Nanobody design review: a lipocalin-like domain from Sagittula

The target is a lipocalin-like domain-containing protein from the bacterium Sagittula. Lipocalins are typically small β-barrel proteins, many of which carry greasy small molecules. The binder is a nanobody, numbered here sequentially along the chain rather than by an antibody scheme. Every structure and outcome below comes from a prediction model; none has been tested at the bench.

Target sequence: MLAACSVAPKAPLSPVPVRNPTTAVASQVNADPARVQGQWVVVQSSKAVAGTPVRIGNGALQIGSDAQAFVARGQGRFASGDTEVWVHWLDDDDRTVAMGTPDGAWFAILDRTGRPGERLNAARDILGWYGYDLSRVMK

The site is mostly strand surface: Q39, G51, P53, V54, R55, A60, Q62, D66, A67, Q68 and A69, with G64 and S65 in a loop. It mixes small, fairly greasy patches (A60, A67, P53) with polar side chains and one prominent positive charge, R55.

Starting nanobody sequence: QVQLQESGGGLVQAGGSLRLSCKASGIISSIYSMTWYRQAPGKERELVALIYNDGDTYTVDSVKGRFTISRDNVQNTVYLEMNNLKPEDTAVYYCNAARIGPGGNYWGQGTQVTVSS

Here is the predicted structure of the unmutated complex.
């Protein structure tokens, strides 16, 4: 018998994930690194307020003053710090992007100008479909 | 490992100009970007302008056209040139330097800017 299979005590405080982990999730496989490079502005995010500048490039993702490594794994997936960031949707003109961490640490909708227009609805719908809790947008 | 010292704040009348400086010292070779933030009394700190290590810049809409961020790589100093100042620009201005990875943010002590009407 494996009597040593006791459950460790729960940590007293855990972050509440922003994604339902039981929901199936996928990345946009053709969201190649070149398509996401450059400057963006946060439209909605669980970790940064709207208007926050974002830069993707030179091996980094910087959201405001938070800079993390951002290393392509293929298929729209990027290793970043202790987590993985998946691009869930990138519009055909590379103007608006929806991304998040399947482990539920954060999500973001970014736009090249911060004014996505109708693309915002598409980005929100896709994140919601993949189990992200859009009530967690900062503001 | 990185020390930041802001200077150049003060009292100025509306419509006036100030130039803030942020001198970086210590282990600065891997700094990815430097940023000016500001915080008015009772408000949350907000990003104002940012300059990346390759010279690209970003300035928030509320100050675009009035504020310009620049850097002197020889002096390791970042500037915020503030023109046509308004009372709503009154705040403590903070310099930030960012390095990639955890614990990679460094802050100065801040410099007060007060714009009188």
């Amino acid at each position: 018998m494996l009597a040593a299979c006791s459950v460790a005590p729960k940590a007293p405080l855990s972050p509440v994930p922003v994604r339902n982990p039981t929901t199936a999730v996928a990345s946009q496989v053709n969201a190649d690194p070149a398509r996401v490079q450059g400057q963006w502005v946060v439209v909605q995010s669980s970790k940064a307020v709207a208007g926050t500048p974002v830069r993707i490039g030179n091996g980094a993702l910087q959201i405001g003053s938070d800079a993390q490594a951002f290393v392509a794994r293929g298929q729209g997936r990027f290793a970043s710090g202790d987590t993985e960031v998946w691009v869930h949707w990138l519009d055909d003109d590379d103007r608006t992007v929806a991304m998040g961490t399947p482990d539920g640490a954060w999500f973001a909708i970014l736009d090249r100008t911060g004014r996505p227009g109708e693309r915002l609805n598409a980005a929100r719908d896709i994140l919601g479909w993949y189990g992200y809790d859009l009530s967690r947008v900062m503001k | 490992q990185v020390q930041l010292q802001e200077s150049g704040g003060g009292l100025v009348q509306a419509g006036g100009s100030l130039r803030l400086s942020c001198k970086a010292s210590g282990i600065i070779s891997s700094i990815y970007s430097m940023t000016w933030y500001r915080q008015a009394p009772g408000k949350e700190r907000e990003l104002v302008a940012l300059i990346y290590n390759d010279g690209d810049t970003y300035t928030v809409d509320s100050v675009k056209g009035r504020f310009t961020i620049s850097r002197d790589n020889v002096q390791n100093t970042v500037y915020l040139e503030m023109n046509n100042l308004k009372p709503e620009d009154t705040a403590v201005y903070y310099c930030n330097a960012a390095r990639i990875g955890p614990g990679g943010n460094y802050w100065g002590q801040g410099t007060q800017v007060t714009v009188s009407s």

In the starting model, the binder's D54 and D56 in CDR2 form salt bridges with the target's R55, and Y52 lies against the same arginine. In CDR1, Y32 covers A60 and Q62, while S33 hydrogen-bonds to Q62. In CDR3, I100 sits over A60, A67 and Q68, G101 pairs backbone to backbone with A67, and N105 hydrogen-bonds to S65. From the framework, Y37 also reaches S65. This design is the first template; a substitution enters the template only when its trial is predicted to improve on it.

Trial 1 makes the substitution I100L, in CDR3. Annotation for I100L: predicted to be strongly affinity-reducing. In the template, I100 rests on the target's A60, A67 and Q68; with leucine there, the model finds no placement it trusts, so the new contacts cannot be read. Both side chains are greasy and similar in size, and the contacts do not explain so large a drop. The starting design stays the template.

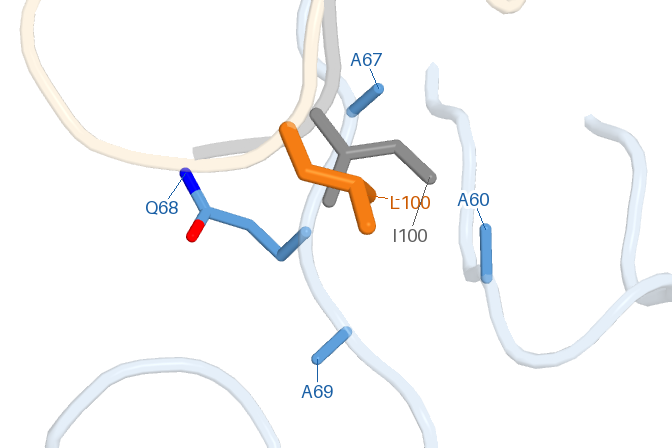
I100L in close-up, with the old side chain in gray, the new one in orange and the target's A60, A67, Q68 and A69 in blue. These views use one predicted model apiece and draw its polar contacts as dashes; a bond that most other predictions lack is treated as absent in the text.

Trial 2 makes two substitutions, Y32F in CDR1 and Y58F in CDR2. Record for Y32F with Y58F. Predicted outcome: a gain of affinity. Y32 gives up a hydrogen bond to the backbone of the target's G57 but stays against A60 and Q62; Y58 gives up one to the backbone of G51 but stays against P53. Y52 now also touches Q62, and A98 touches S65. Perhaps phenylalanine suits these partly greasy patches because it has no hydroxyl to keep satisfied, though the pair is never separated. Both substitutions join the template.

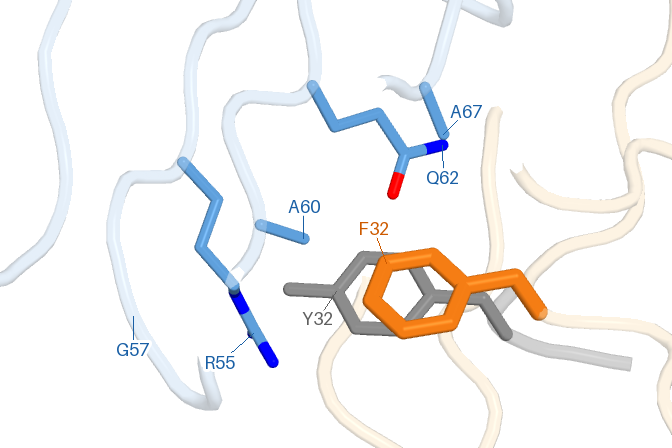
Y32F in close-up, with the target's R55, G57, A60, Q62 and A67.

Trial 3 makes the substitution Y52W, in CDR2. The modelled interaction made by the Y52W variant loses a great deal of strength against the template. Y52 lies on the target's R55 and Q62. W52 keeps R55, adds Q39 and hydrogen-bonds to Q62, so on paper it gains contacts. Tryptophan's greater bulk may fit poorly here, but the contacts themselves do not show why. The template is unchanged.

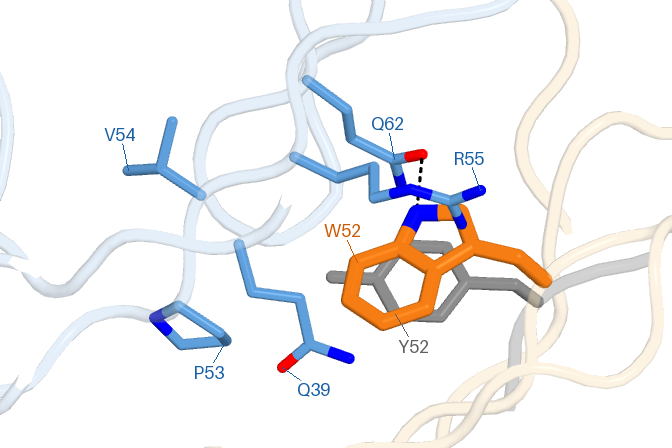
Y52W in close-up, with the target's Q39, P53, V54, R55 and Q62.

Trial 4 makes two CDR2 substitutions, Y52L and F58Y, the second restoring the starting residue. Under Y52L with F58Y, predicted affinity for the target drops sharply. Y52 had covered R55 and Q62, and F58 had covered P53; neither replacement is placed reliably. Leucine lacks the aromatic ring that lies against the arginine, which may contribute, but the trial cannot divide the blame. Neither change is kept.

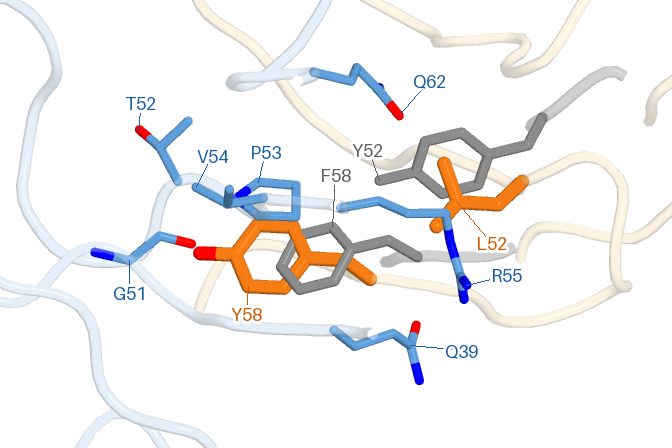
Y52L and F58Y in close-up, with the target's Q39, G51, T52, P53, V54, R55 and Q62.

Trial 5 makes the substitution Y52N, again in CDR2. Evaluated Y52N. This binder is predicted to bind far more weakly than the template. The tyrosine's contacts with the target's R55 and Q62 have no dependable replacement, since the model is unsure where the binder sits. Asparagine is polar but much smaller and has no ring, so it probably cannot cover the same surface. Y52 remains.

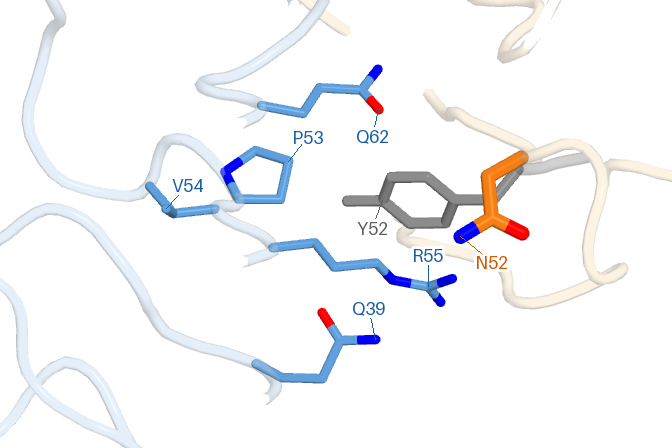
Y52N laid onto the earlier design's pose, with the target's Q39, P53, V54, R55 and Q62.

Trial 6 makes the substitution P102S, in CDR3. Annotation for P102S: predicted to be roughly affinity-neutral. P102 only grazes the target's Q68, and S102 makes no lasting contact at all. A residue at the margin of the interface has little to lose, which is probably why the change hardly registers. With no gain to justify it, the serine is not adopted.

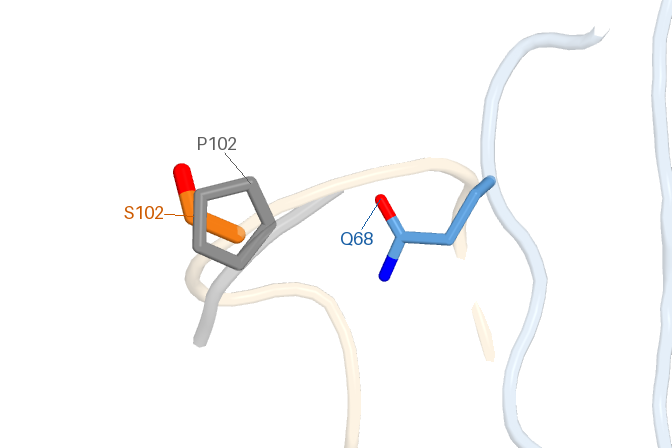
P102S in close-up, with the target's Q68.

Trial 7 makes the substitution F58N, in CDR2. Record for F58N. Predicted outcome: a loss of affinity. F58 lies on the target's P53. N58 still touches that proline and gains a hydrogen bond to Q39, while L47 in the framework now leans on G64. The new polar contact apparently does not repay the lost aromatic surface. F58 stays in the template.

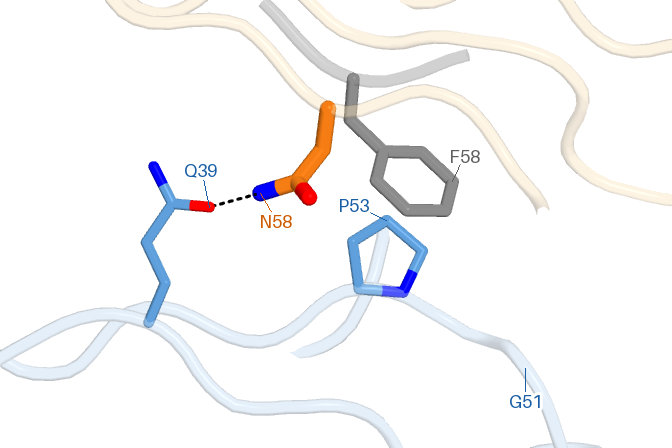
F58N in close-up, with the target's Q39, G51 and P53.

Trial 8 makes the substitution I100L, in CDR3, this time on a template carrying F32 and F58. The modelled interaction made by the I100L variant gains strength over the template. I100 touches the target's A60, A67 and Q68; L100 keeps A67 and Q68 but lets go of A60. The same exchange fails in trial 1 on the tyrosine-bearing start, so its effect seems to depend on the surrounding residues, or on the model's own uncertainty. The contacts do not decide between these. L100 joins the template.

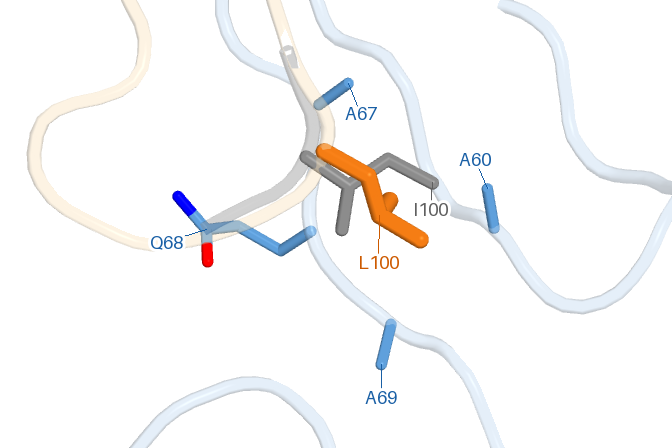
I100L on the later template in close-up, with the target's A60, A67, Q68 and A69.

Trial 9 makes two CDR3 substitutions, N96R and P102Y. Under N96R with P102Y, predicted affinity for the target falls steeply. Both original residues sit at the edge, N96 just reaching S65 and P102 just reaching Q68, and neither new side chain is positioned with confidence. Both replacements are much bulkier, so crowding is a reasonable suspicion, but the two are not tested apart. Neither is kept.

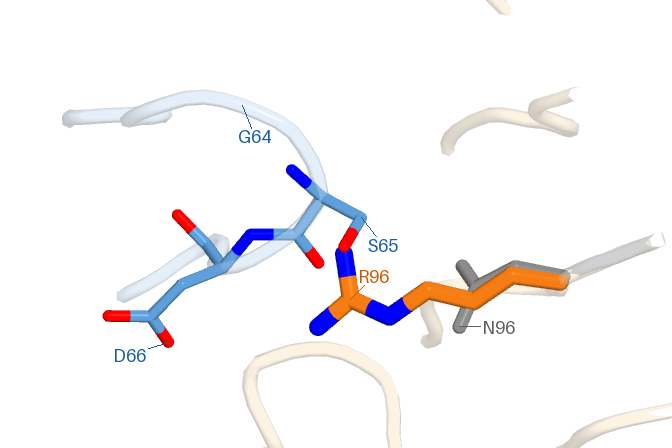
N96R laid onto the earlier design's pose, with the target's G64, S65 and D66.

Trial 10 makes the substitution Y52F, in CDR2. Evaluated Y52F. This binder is predicted to bind much more weakly than the template. Y52 rests on the target's R55 and Q62, and the model gives no reliable position for F52. Only the hydroxyl is removed, so that group appears to matter, yet the template shows no hydrogen bond from it to the target. Its role is therefore unexplained, and Y52 stays.

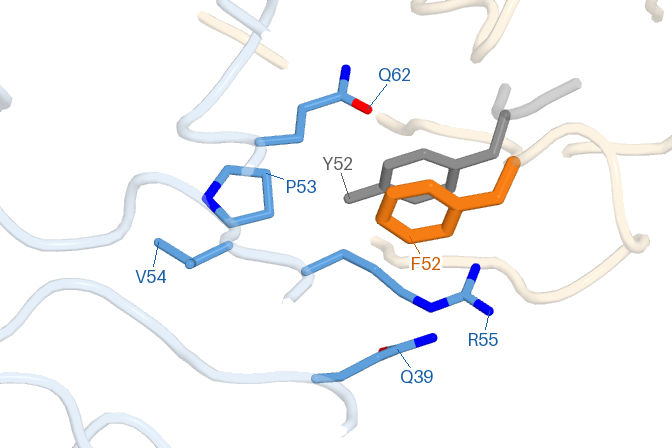
Y52F in close-up, with the target's Q39, P53, V54, R55 and Q62.

Trial 11 makes two substitutions, F32H in CDR1 and F58L in CDR2. Annotation for F32H with F58L: predicted to be strongly affinity-reducing. In the current template F32 covers the target's A60 and A67, and F58 covers P53; the variant's contacts are too uncertain to read. Histidine is more polar than the alanine patch would seem to favor, and leucine gives up a ring, but either could be responsible. Both phenylalanines stay.

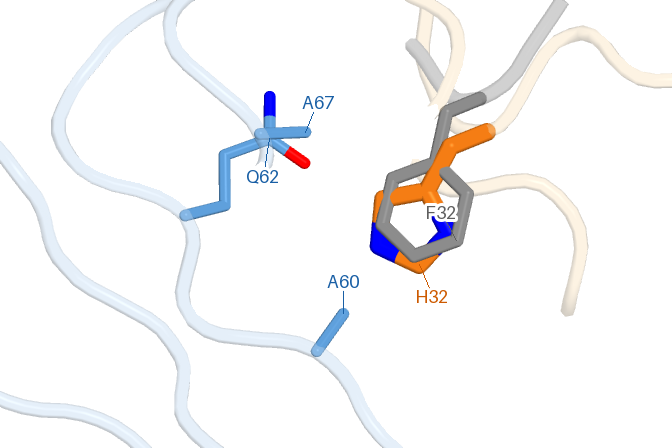
F32H in close-up, with the target's A60, Q62 and A67.

Trial 12 makes two substitutions, D56P in CDR2 and L100S in CDR3. Record for D56P with L100S. Predicted outcome: a large loss of affinity. D56 forms a salt bridge with the target's R55, and L100 covers A67 and Q68. Proline carries no charge to answer the arginine, and serine offers little greasy surface, so both losses are plausible causes. The model commits to no pose, and the trial cannot rank them. The template stands.

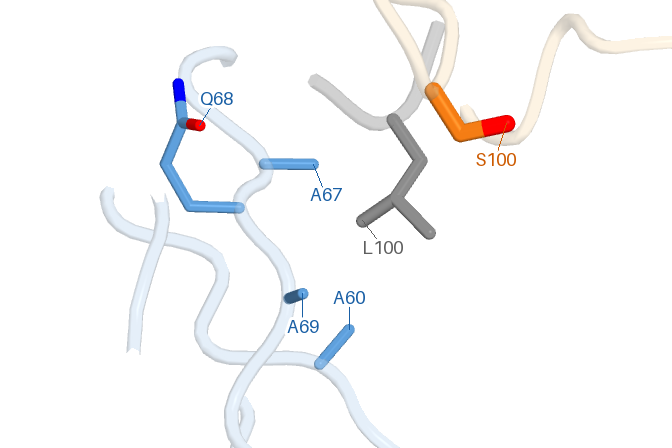
L100S laid onto the earlier design's pose, with the target's A60, A67, Q68 and A69.

Trial 13 makes the substitution A98P, in CDR3. The modelled interaction made by the A98P variant loses much of its strength against the template. A98 sits against the target's S65, and P98 has no trustworthy placement. Proline stiffens the backbone, which may disturb the shape of the loop that carries L100 and G101. A98 is retained.

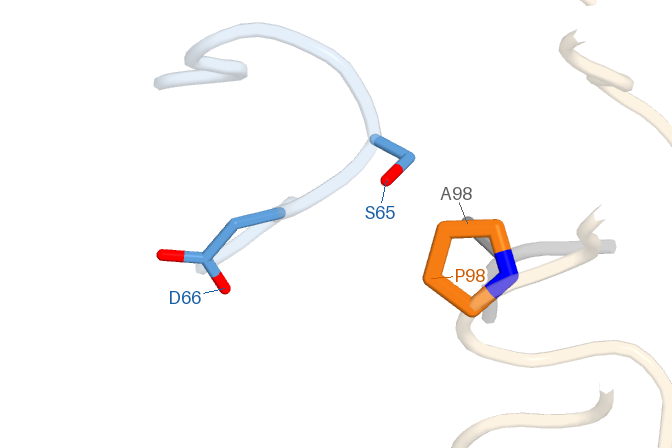
A98P laid onto the earlier design's pose, with the target's S65 and D66.

Trial 14 makes two CDR2 substitutions, Y52E and D56R. Under Y52E with D56R, predicted affinity for the target goes down sharply. The template has Y52 on R55 and Q62 and D56 in a salt bridge with R55. Here the binder shifts to a different pose, where E52 lies by the target's N58 and G59 and hydrogen-bonds to the backbone of G59, while R56 only just meets N58. Placing a positive charge at 56, where the target's arginine had been paired, probably works against the original pose, though Y52E may share the effect. Neither is kept.

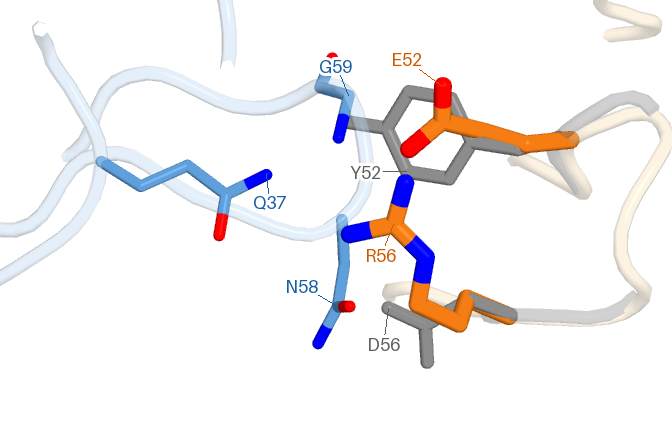
Y52E and D56R in their new pose, with the old binder laid onto it and the target's Q37, N58 and G59.

Trial 15 makes the substitution Y52R, in CDR2. Evaluated Y52R. This binder is predicted to bind far more weakly than the template. Y52 covers the target's R55 and Q62; the position of R52 cannot be trusted. An arginine brought towards the target's own R55 would be expected to meet repulsion between like charges. Y52 stays.

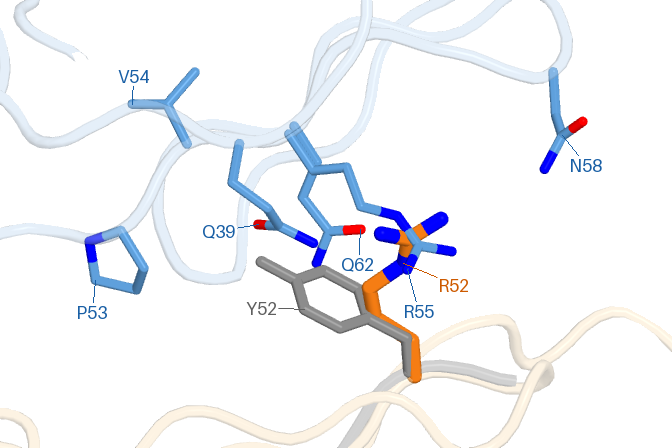
Y52R laid onto the earlier design's pose, with the target's Q39, P53, V54, R55, N58 and Q62.

Trial 16 makes two substitutions, Y52F in CDR2 and G101S in CDR3. Annotation for Y52F with G101S: predicted to be strongly affinity-reducing. Y52 contacts R55 and Q62, and G101 pairs through its backbone with the target's A67; neither replacement is confidently placed. Y52F alone already brings a large predicted loss in trial 10, so this result says little about G101S. The template is unchanged.

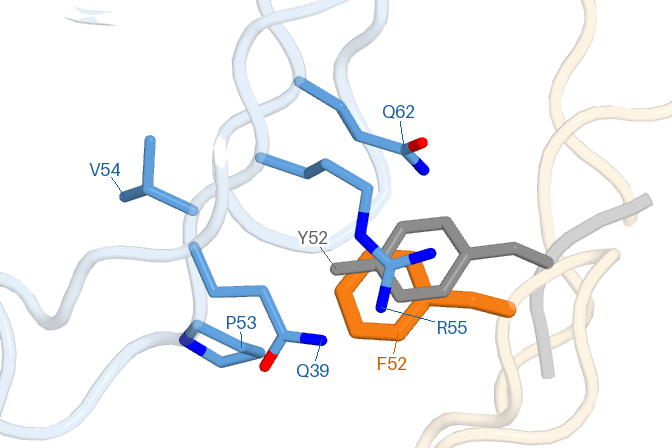
Y52F in close-up, from the trial that also carries G101S, with the target's Q39, P53, V54, R55 and Q62.

The best design is therefore the one from trial 8, which differs from the start by Y32F, Y58F and I100L. It is predicted to be far better than the start, with moderate confidence in its interface.

Final nanobody sequence: QVQLQESGGGLVQAGGSLRLSCKASGIISSIFSMTWYRQAPGKERELVALIYNDGDTFTVDSVKGRFTISRDNVQNTVYLEMNNLKPEDTAVYYCNAARLGPGGNYWGQGTQVTVSS

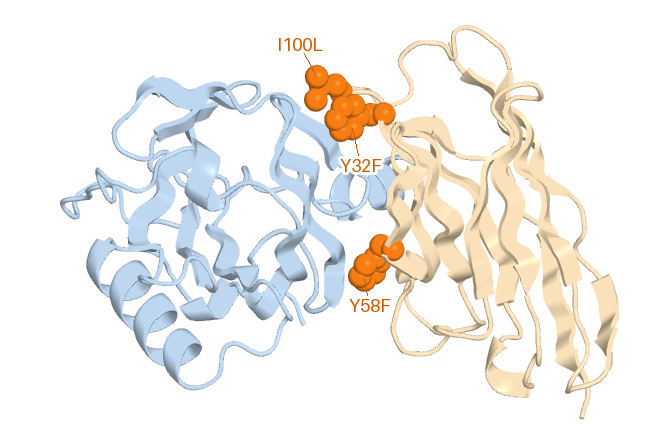
The whole final complex, with the target in pale blue, the binder in pale orange and the side chains that differ from the start as orange spheres.

For this target, the predictions favor a binder that answers R55 with negative charge and covers the small greasy patches around it. D54 and D56 both pair with R55; D54 is never varied, and D56 changes only alongside other residues, so keeping both acids is sensible rather than proven. Position 52 gives the clearest signal: tyrosine lies on R55 and Q62, and tryptophan, asparagine, phenylalanine and arginine each bring a large predicted loss on their own. Leucine and glutamate do no better, though they are tried only in company.

Position 58 wants an aromatic side chain against P53; asparagine is predicted to be worse even with an added hydrogen bond. Phenylalanine at 32 covers A60 and A67 in the final model, but its benefit is known only together with F58. Position 100 wants a greasy side chain over A67 and Q68, with leucine favored over isoleucine only once F32 and F58 are present. Around S65, the predictions favor keeping A98 and avoiding proline there, while Y37 and N105 supply hydrogen bonds that no trial tests. G101's backbone pairing with A67 is worth preserving, though its own test is clouded by Y52F. Position 102 tolerates serine but offers little to gain, and bulk at 96 and 102 together is best avoided.